The target is the ATP synthase F1 subcomplex epsilon subunit from Katanobacteria.

Target sequence: MKSNPITDHLEVTVRSRDKNYFTGRALSISSQNAKGPFDILPMHANFITLLTSNVTIKKETGEEQIVKIEKGVLRVMSGKVDVFVESLA

Starting minibinder sequence: DEELKISLDFFIDVFEDFLGDFPDEDSEEFIELISEVLDQLEQYNAFSPKNIKKMKKFLKKIKKIVEEYSKENDSKEAKKILKTIDELLAKA

Co-folded model of the target and the binder:
């Protein structure tokens, strides 16, 4: 059986210029932008948006971790999610 | 308004870095992403009279990228983006 090029998880980094707040695998990421709440799942199309709320990371264990954010940018590319934090809540 | 400007500057920096890392800049999916980004920026009032001068450099950079794509690909979406950018720049 060949490896599937589509991932079953997200590779997630949440960081500011100076600090890393999360690095790891996740089943999903949830947050909000100007249009309202949204979820990022594996196989999500490439995407970039300005965040207006906290980021919730659903880990591979099923446990959720919340990163409190006032301002940030979320970027999705090929199963990698980078959250760049400008300001924390 | 100052918080919006700070957020716009940060967004632009991340987006410009994202453009450099995009794996398939010769795809219609990339063009559609640019269209969505411009729509999001409009919803954040990025092209308002207060912000448009700062956004001119960004718009010109995006225009150059989309023009290059449009030279090699017959894309209705790319043509629409170019028209939108020209209208925004004319209003500045």
């Amino acid at each position: 059986m060949k490896s599937n090029p589509i991932t079953d998880h997200l590779e997630v980094t949440v960081r500011s210029r100076d600090k890393n707040y999360f690095t790891g695998r996740a089943l999903s990421i949830s947050s909000q932008n100007a249009k309202g709440p949204f979820d990022i799942l594996p196989m999500h199309a490439n995407f970039i948006t300005l965040l207006t709320s906290n980021v919730t990371i659903k880990k591979e264990t099923g446990e959720e971790q919340i990163v409190k954010i006032e301002k940030g940018v979320l970027r999705v590319m090929s199963g990698k999610v980078d959250v760049f934090v400008e300001s924390l809540a | 308004d100052e918080e919006l400007k700070i957020s716009l500057d940060f967004f632009i920096d991340v987006f410009e870095d994202f453009l450099g890392d995009f794996p398939d800049e010769d795809s219609e999916e990339f063009i559609e992403l640019i269209s969505e980004v411009l729509d999001q920026l409009e919803q954040y009032n990025a092209f308002s009279p207060k912000n448009i001068k700062k956004m001119k450099k960004f718009l010109k950079k995006i225009k150059k990228i989309v023009e290059e794509y449009s030279k090699e690909n017959d894309s209705k979406e790319a043509k629409k983006i170019l028209k939108t950018i020209d209208e925004l720049l004319a209003k500045a």

All structures and effects on binding described here are computed predictions, and none has been tested experimentally.

## Round 1

The F18M/D21E/E42K mutant is classified as strongly affinity-reducing in the prediction. In the starting design, F18 on the binder's first helix rests against target I48, R75 and M77. Binder D21 only grazes target R75 and M77, and E42, on the second helix, makes no consistent contact. The mutant cannot be placed reliably on the target, so its contacts do not explain the loss. The starting design is retained.

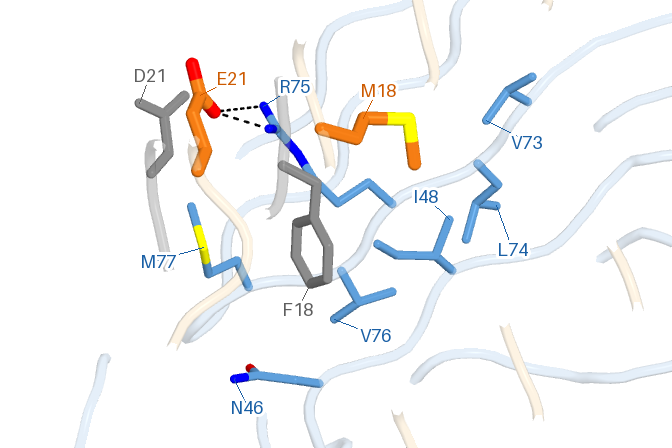
F18M and D21E near target I48, R75 and M77, with old side chains in gray, new ones in orange and target residues in blue. Dashes in these pictures mark polar contacts in a single prediction; the text counts only contacts that most of the models share.

## Round 2

Introducing F15Y/F18L is predicted to lower binding sharply. Both original phenylalanines lie on the first helix and contact target I48. Tyrosine adds a hydroxyl that may be costly to bury against this nonpolar side chain, while leucine has less reach than the ring it replaces. Either could contribute, but the model finds no dependable binding position, and the pair is dropped.

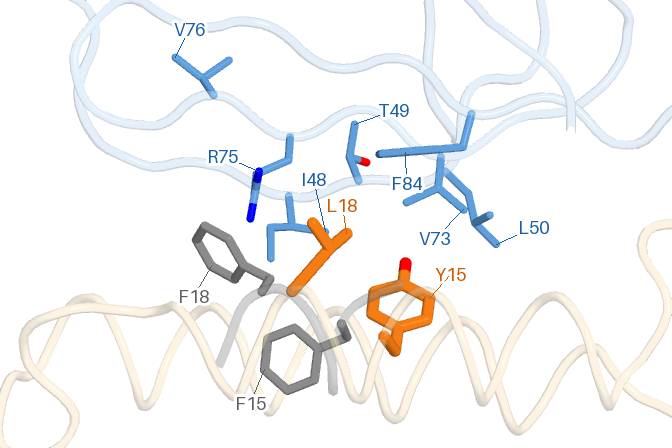
F15Y and F18L near target I48, V73, R75 and F84.

## Round 3

The model indicates that S7D/L33I leaves the interface about as strong as before. S7, in the binder's N-terminal loop, lies at the edge of target L50, K71 and E86. As D7, it makes a backbone hydrogen bond to E86 but also brings a negative charge near that glutamate. On the second helix, L33 leans on target F47, whereas I33 only brushes N46 and I48. An unfavorable approach between binder E3 and target E70 also disappears. These gains and losses may offset each other, and neither mutation is kept.

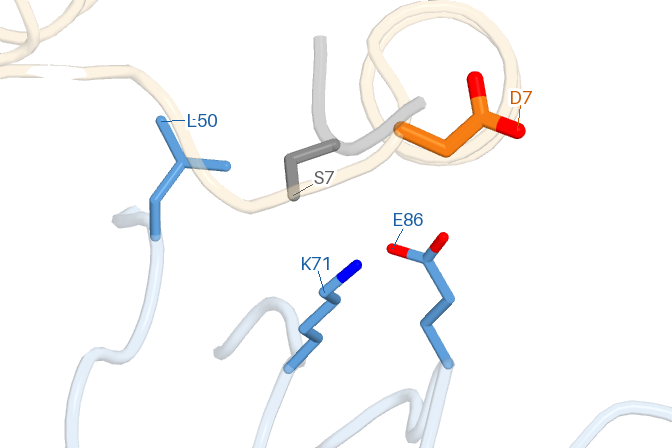
S7D beside target L50, K71 and E86.

## Round 4

The F18Y/F22N variant probably binds the target much worse. Binder F18 gains a hydroxyl where it meets target I48, R75 and M77. F22, in the loop after the first helix, trades a ring lightly touching target N46 and M77 for a small amide. Added polarity may suit this partly nonpolar patch poorly, although the variant has no reliable pose to confirm it. The starting design stays in place.

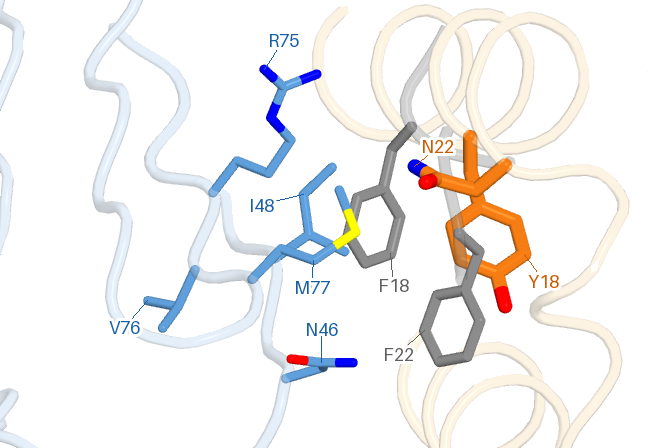
F18Y and F22N near target N46, I48, R75 and M77, with the variant overlaid on the earlier design's pose.

## Round 5

Relative to the best design so far, I6P/L33Q/E36F keeps predicted affinity near baseline. In the N-terminal loop, P6 retains the contact of I6 with target E86 and adds K71. Q33 lies against target F47, as L33 does. On the second helix, E36 gives up its salt bridge to target K35, and F36 instead rests on K35 and F47, so nonpolar contact may compensate for the lost charge pair. Binder E3 no longer sits close to target E70, and binder F10 loses touch with V85. The set is not adopted.

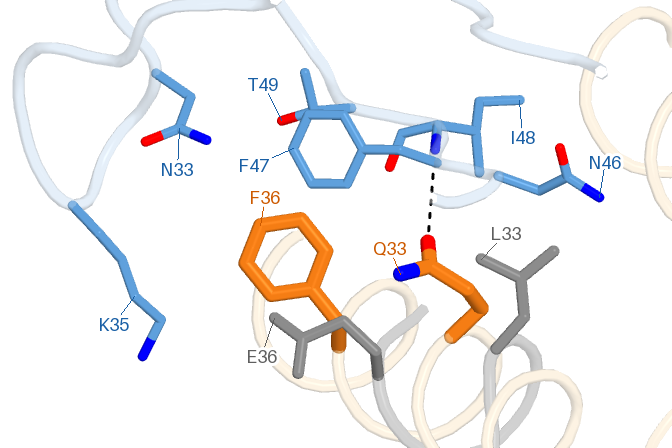
E36F and L33Q near target K35, F47 and I48.

## Round 6

For the S7V/F10H mutant, the computed classification is strongly affinity-reducing. Binder S7 makes only glancing contact, but F10, on the first helix, covers target V73, F84, V85 and E86. Histidine is smaller and more polar, and plausibly a poor match for this largely hydrophobic strand surface. No trustworthy pose emerges, and a contribution from S7V cannot be excluded. Both are discarded.

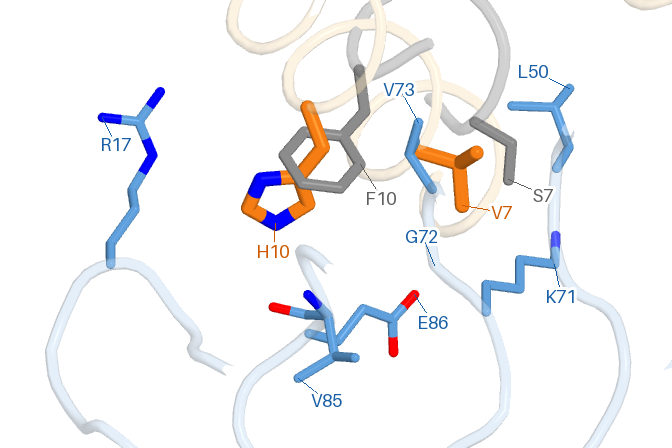
F10H and S7V near target L50, V73, V85 and E86.

## Round 7

Introducing L4D/L33Q/Q40N is expected to lower binding. Binder L4, in the N-terminal loop, has no stable target contact, and L33 meets target F47. Q40, on the second helix, hydrogen-bonds to target T49 and the backbone of I48. Asparagine keeps the amide on a shorter side chain. L33Q is tolerated in the round 5 combination, but with no reliable placement here, the cause of the decline remains open. The starting design remains the reference.

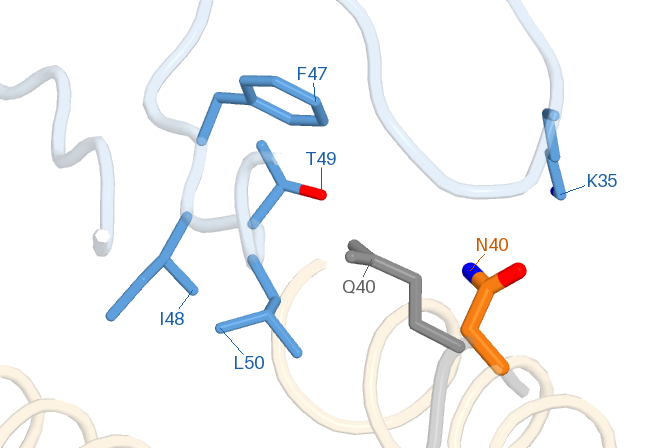
Q40N near target I48, T49 and L50, with the variant superposed on the earlier design's pose.

## Round 8

According to the model, F11V/P23K/Q43G weakens the interface. F11, on the first helix, spans target I48, T49, L50 and V73, and valine offers much less surface. Binder P23, a loop residue against target M77, becomes charged and flexible. Q43, barely reaching target A34, becomes a glycine that may loosen the second helix. The binding position is too uncertain to separate these effects, and none of the mutations is retained.

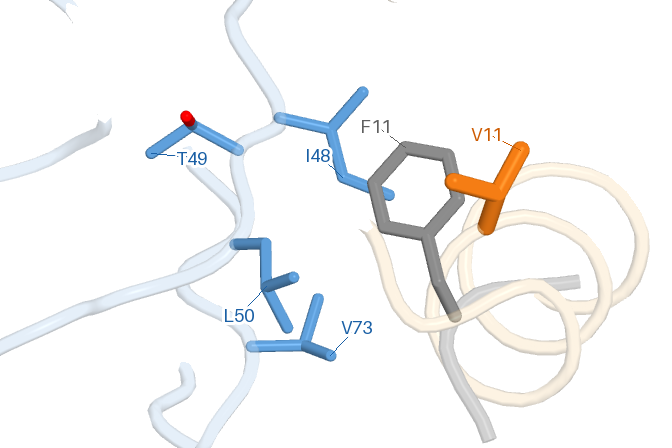
F11V near target I48, T49, L50 and V73, with the variant placed on the earlier design's pose.

## Round 9

The K5L/F18M variant is predicted to bind the target better. Neither K5 nor L5, in the N-terminal loop, holds a consistent contact. M18 preserves the contacts of F18 with target I48, R75 and M77 and extends to N46 and F47, while binder V14 gains contact with I48. Flexible methionine may follow this surface more closely than a rigid ring. However, F18M also appears in the much poorer round 1 variant, so its value depends on the accompanying mutations, and K5L may share the credit. This variant becomes the best design so far.

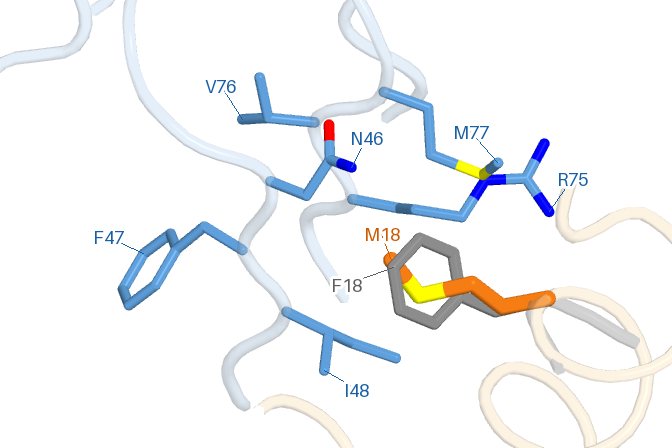
F18M against target N46, F47, I48, R75 and M77.

## Round 10

With the best design so far as the baseline, F11V/E36F lowers predicted affinity. The binder adopts a different pose. V11 leaves the patch of target I48, T49, L50 and V73 occupied by F11 and meets F84 instead. E36 has no steady partner in the current design, whereas F36 lands on target L50, K71, G72, V73, F84 and E86. The new ring thus takes over surface previously held by the first helix, apparently without making up for the original arrangement. The round 9 design is kept.

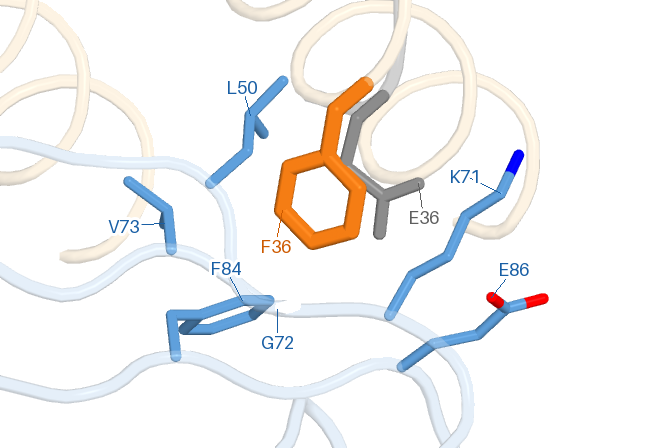
E36F against target L50, V73, F84 and E86, with the old binder overlaid on the new pose.

## Round 11

The I6P/F11V/E36F mutant is classified as strongly affinity-enhancing by the model. The pose shifts, and P6 settles on target L50, K71 and G72, where I6 only grazes E86. Neighboring binder L5 now rests on L50 and makes a backbone hydrogen bond to K71. V11 contacts only L50, and F36 lies on target N46 and I48. Binder M18 gains target F84 but loses M77, V14 loses I48, and Q40 loses its hydrogen bond to T49.

This variant differs from that of round 10 only by I6P, so proline accounts for the difference between them. It may stiffen the loop in a shape that fits the target's strands. Since I6P brings no net gain in round 5, the benefit appears to depend on its partners. All three mutations are carried forward into a new best design so far.

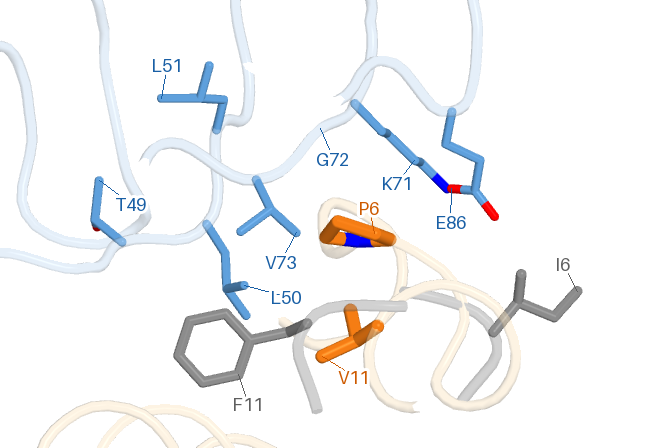
F11V and I6P near target L50, K71, G72 and V73.

## Round 12

Introducing F10N/M18Y is predicted to reduce binding greatly. The pose changes, and N10 keeps none of the contacts of F10 with target V73, F84, V85 and E86. Y18 adds target I48 and V73 to the R75 and F84 contacts of M18, but the broader contact does not rescue the variant. As in round 6, a polar residue at binder position 10 accompanies a large decline, suggesting that this patch needs a hydrophobic ring. The pair is rejected.

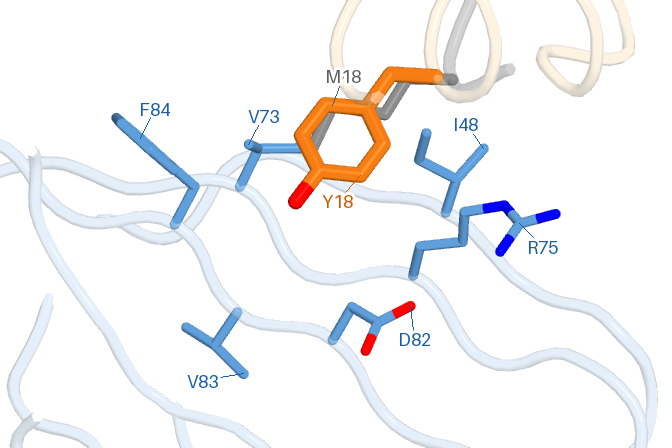
M18Y against target I48, V73, R75 and F84, with the old binder superposed on the new pose.

## Round 13

The model suggests that Q40N/N73H leaves interface strength essentially intact. Binder N40 keeps the hydrogen bond to the backbone of target I48 and the contacts with I48 and L50, losing only T49. Binder F36 gains target F47. Position 73, in a binder loop, has no steady contact in either form. The shorter amide seems sufficient in this pose, but the round 11 design stays.

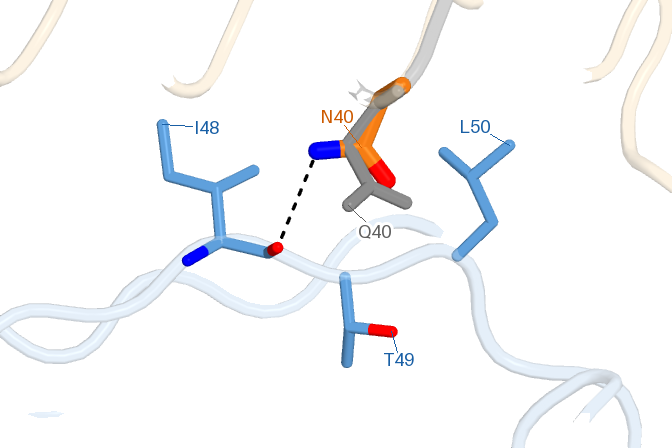
Q40N beside target I48, T49 and L50.

## Round 14

The L33Q/Q40N/Y44V variant probably binds the target worse. Binder L33 now sits against target I48, and Q33 only skims I48, R75 and M77. Y44, in the loop after the second helix, rests on target L50, which V44 hardly reaches. N40 keeps its backbone hydrogen bond but lies against L50 alone. New contacts of binder E29 with target M77 and binder F36 with F47 do not compensate. Because Q40N is tolerated in round 13, reduced cover of I48 and L50 by positions 33 and 44 is the likelier cause. The set is dropped.

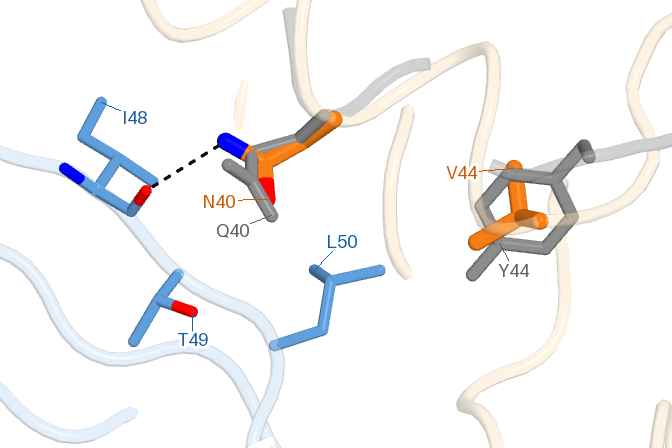
Q40N and Y44V near target I48, T49 and L50.

## Round 15

Against the best design so far, V14F/V37F/Q40S sharply lowers computed affinity. On the first helix, F14 adds target I48 and R75 to the V73 and F84 contacts of V14, while binder M18 loses F84, possibly through crowding. On the second helix, F37 loses the faint contact of V37 with I48. S40 touches only L50 and no longer bonds to the I48 backbone, presumably being too short. Binder E29 gains target M77 and a hydrogen bond to S78, and F36 gains F47, without offsetting the losses. None of the three is kept.

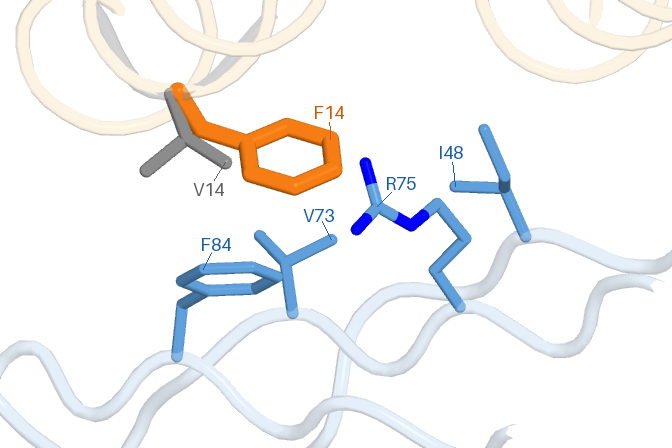
V14F against target I48, V73, R75 and F84.

## Round 16

The predicted classification of F15I/F22E/Q40H is strongly affinity-reducing. Binder I15 loses the contact of F15 with target I48, and charged E22 loses that of F22 with target M77. H40 forms no hydrogen bond to the I48 backbone and barely meets L50. Binder F36 trades target N46 for T49, and E29 reaches M77. Each mutated position gives up an interaction, so the decline may well be shared. The round 11 design is retained.

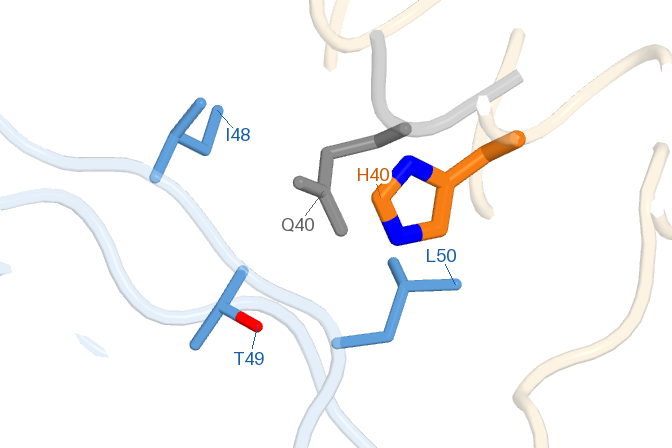
Q40H near target I48, T49 and L50.

## Round 17

Introducing L4Q/F15A/E29P is expected to lower binding substantially. Binder Q4, like L4, remains on the fringe of target T52 and K71. A15 no longer reaches target I48, while P29, on the second helix, gains contact with N46 and I48. Binder L5 loses target L50, F36 exchanges N46 for L50, and Q40 loses its backbone hydrogen bond. Removing the F15 ring or placing proline in a helix could disturb how the helices sit, but these effects are not separated. The mutations are discarded.

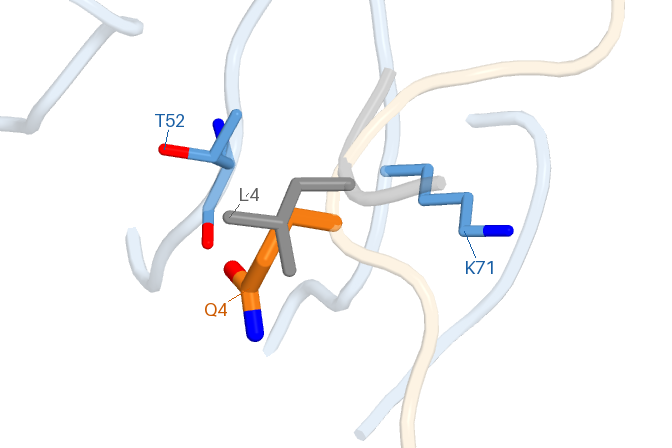
L4Q beside target T52 and K71.

## The resulting design

The best design overall is that of round 11, carrying K5L/I6P/F11V/F18M/E36F. It has a confidently modeled interface and is predicted to bind far better than the starting design.

Final sequence: DEELLPSLDFVIDVFEDMLGDFPDEDSEEFIELISFVLDQLEQYNAFSPKNIKKMKKFLKKIKKIVEEYSKENDSKEAKKILKTIDELLAKA

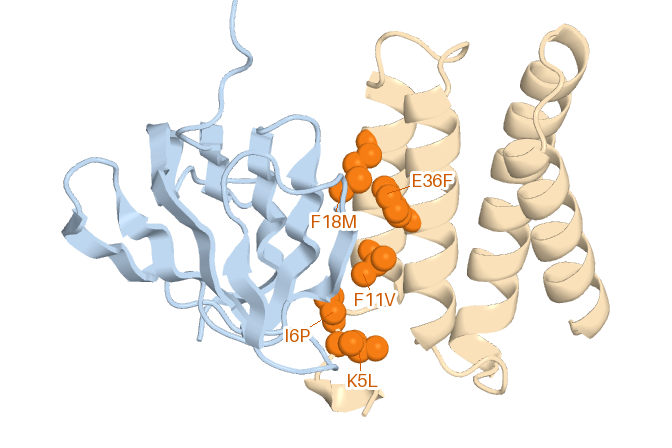
The whole final complex, with the target in pale blue, the binder in pale orange and side chains that differ from the start as orange spheres.

The predictions favor hydrophobic cover of the target's strands around I48, L50, V73 and F84. On the binder's first helix, this means phenylalanine at position 10, a compact valine at 14, phenylalanine at 15 and flexible methionine at 18, against target R75 and F84. Binder F22 covers target M77, L33 and F36 flank I48, and Y44 meets L50. In the N-terminal loop, L5 and P6 fit against target L50 and K71, and the F11V/E36F pair is favored only together with that proline.

The preferred polar contacts include an amide at binder position 40, glutamine or asparagine, bonded to the backbone of target I48. Binder E3 and L5 add backbone hydrogen bonds to target K71, S7 bonds to E86, and E32 to N46.

The predictions disfavor variants with polar residues at binder positions 10 or 22, replacements of F15, leucine or tyrosine at 18, added bulk at 14 and 37, a small side chain at 44, or serine or histidine at 40. Each of these appears only alongside other mutations, so the individual penalties are inferred.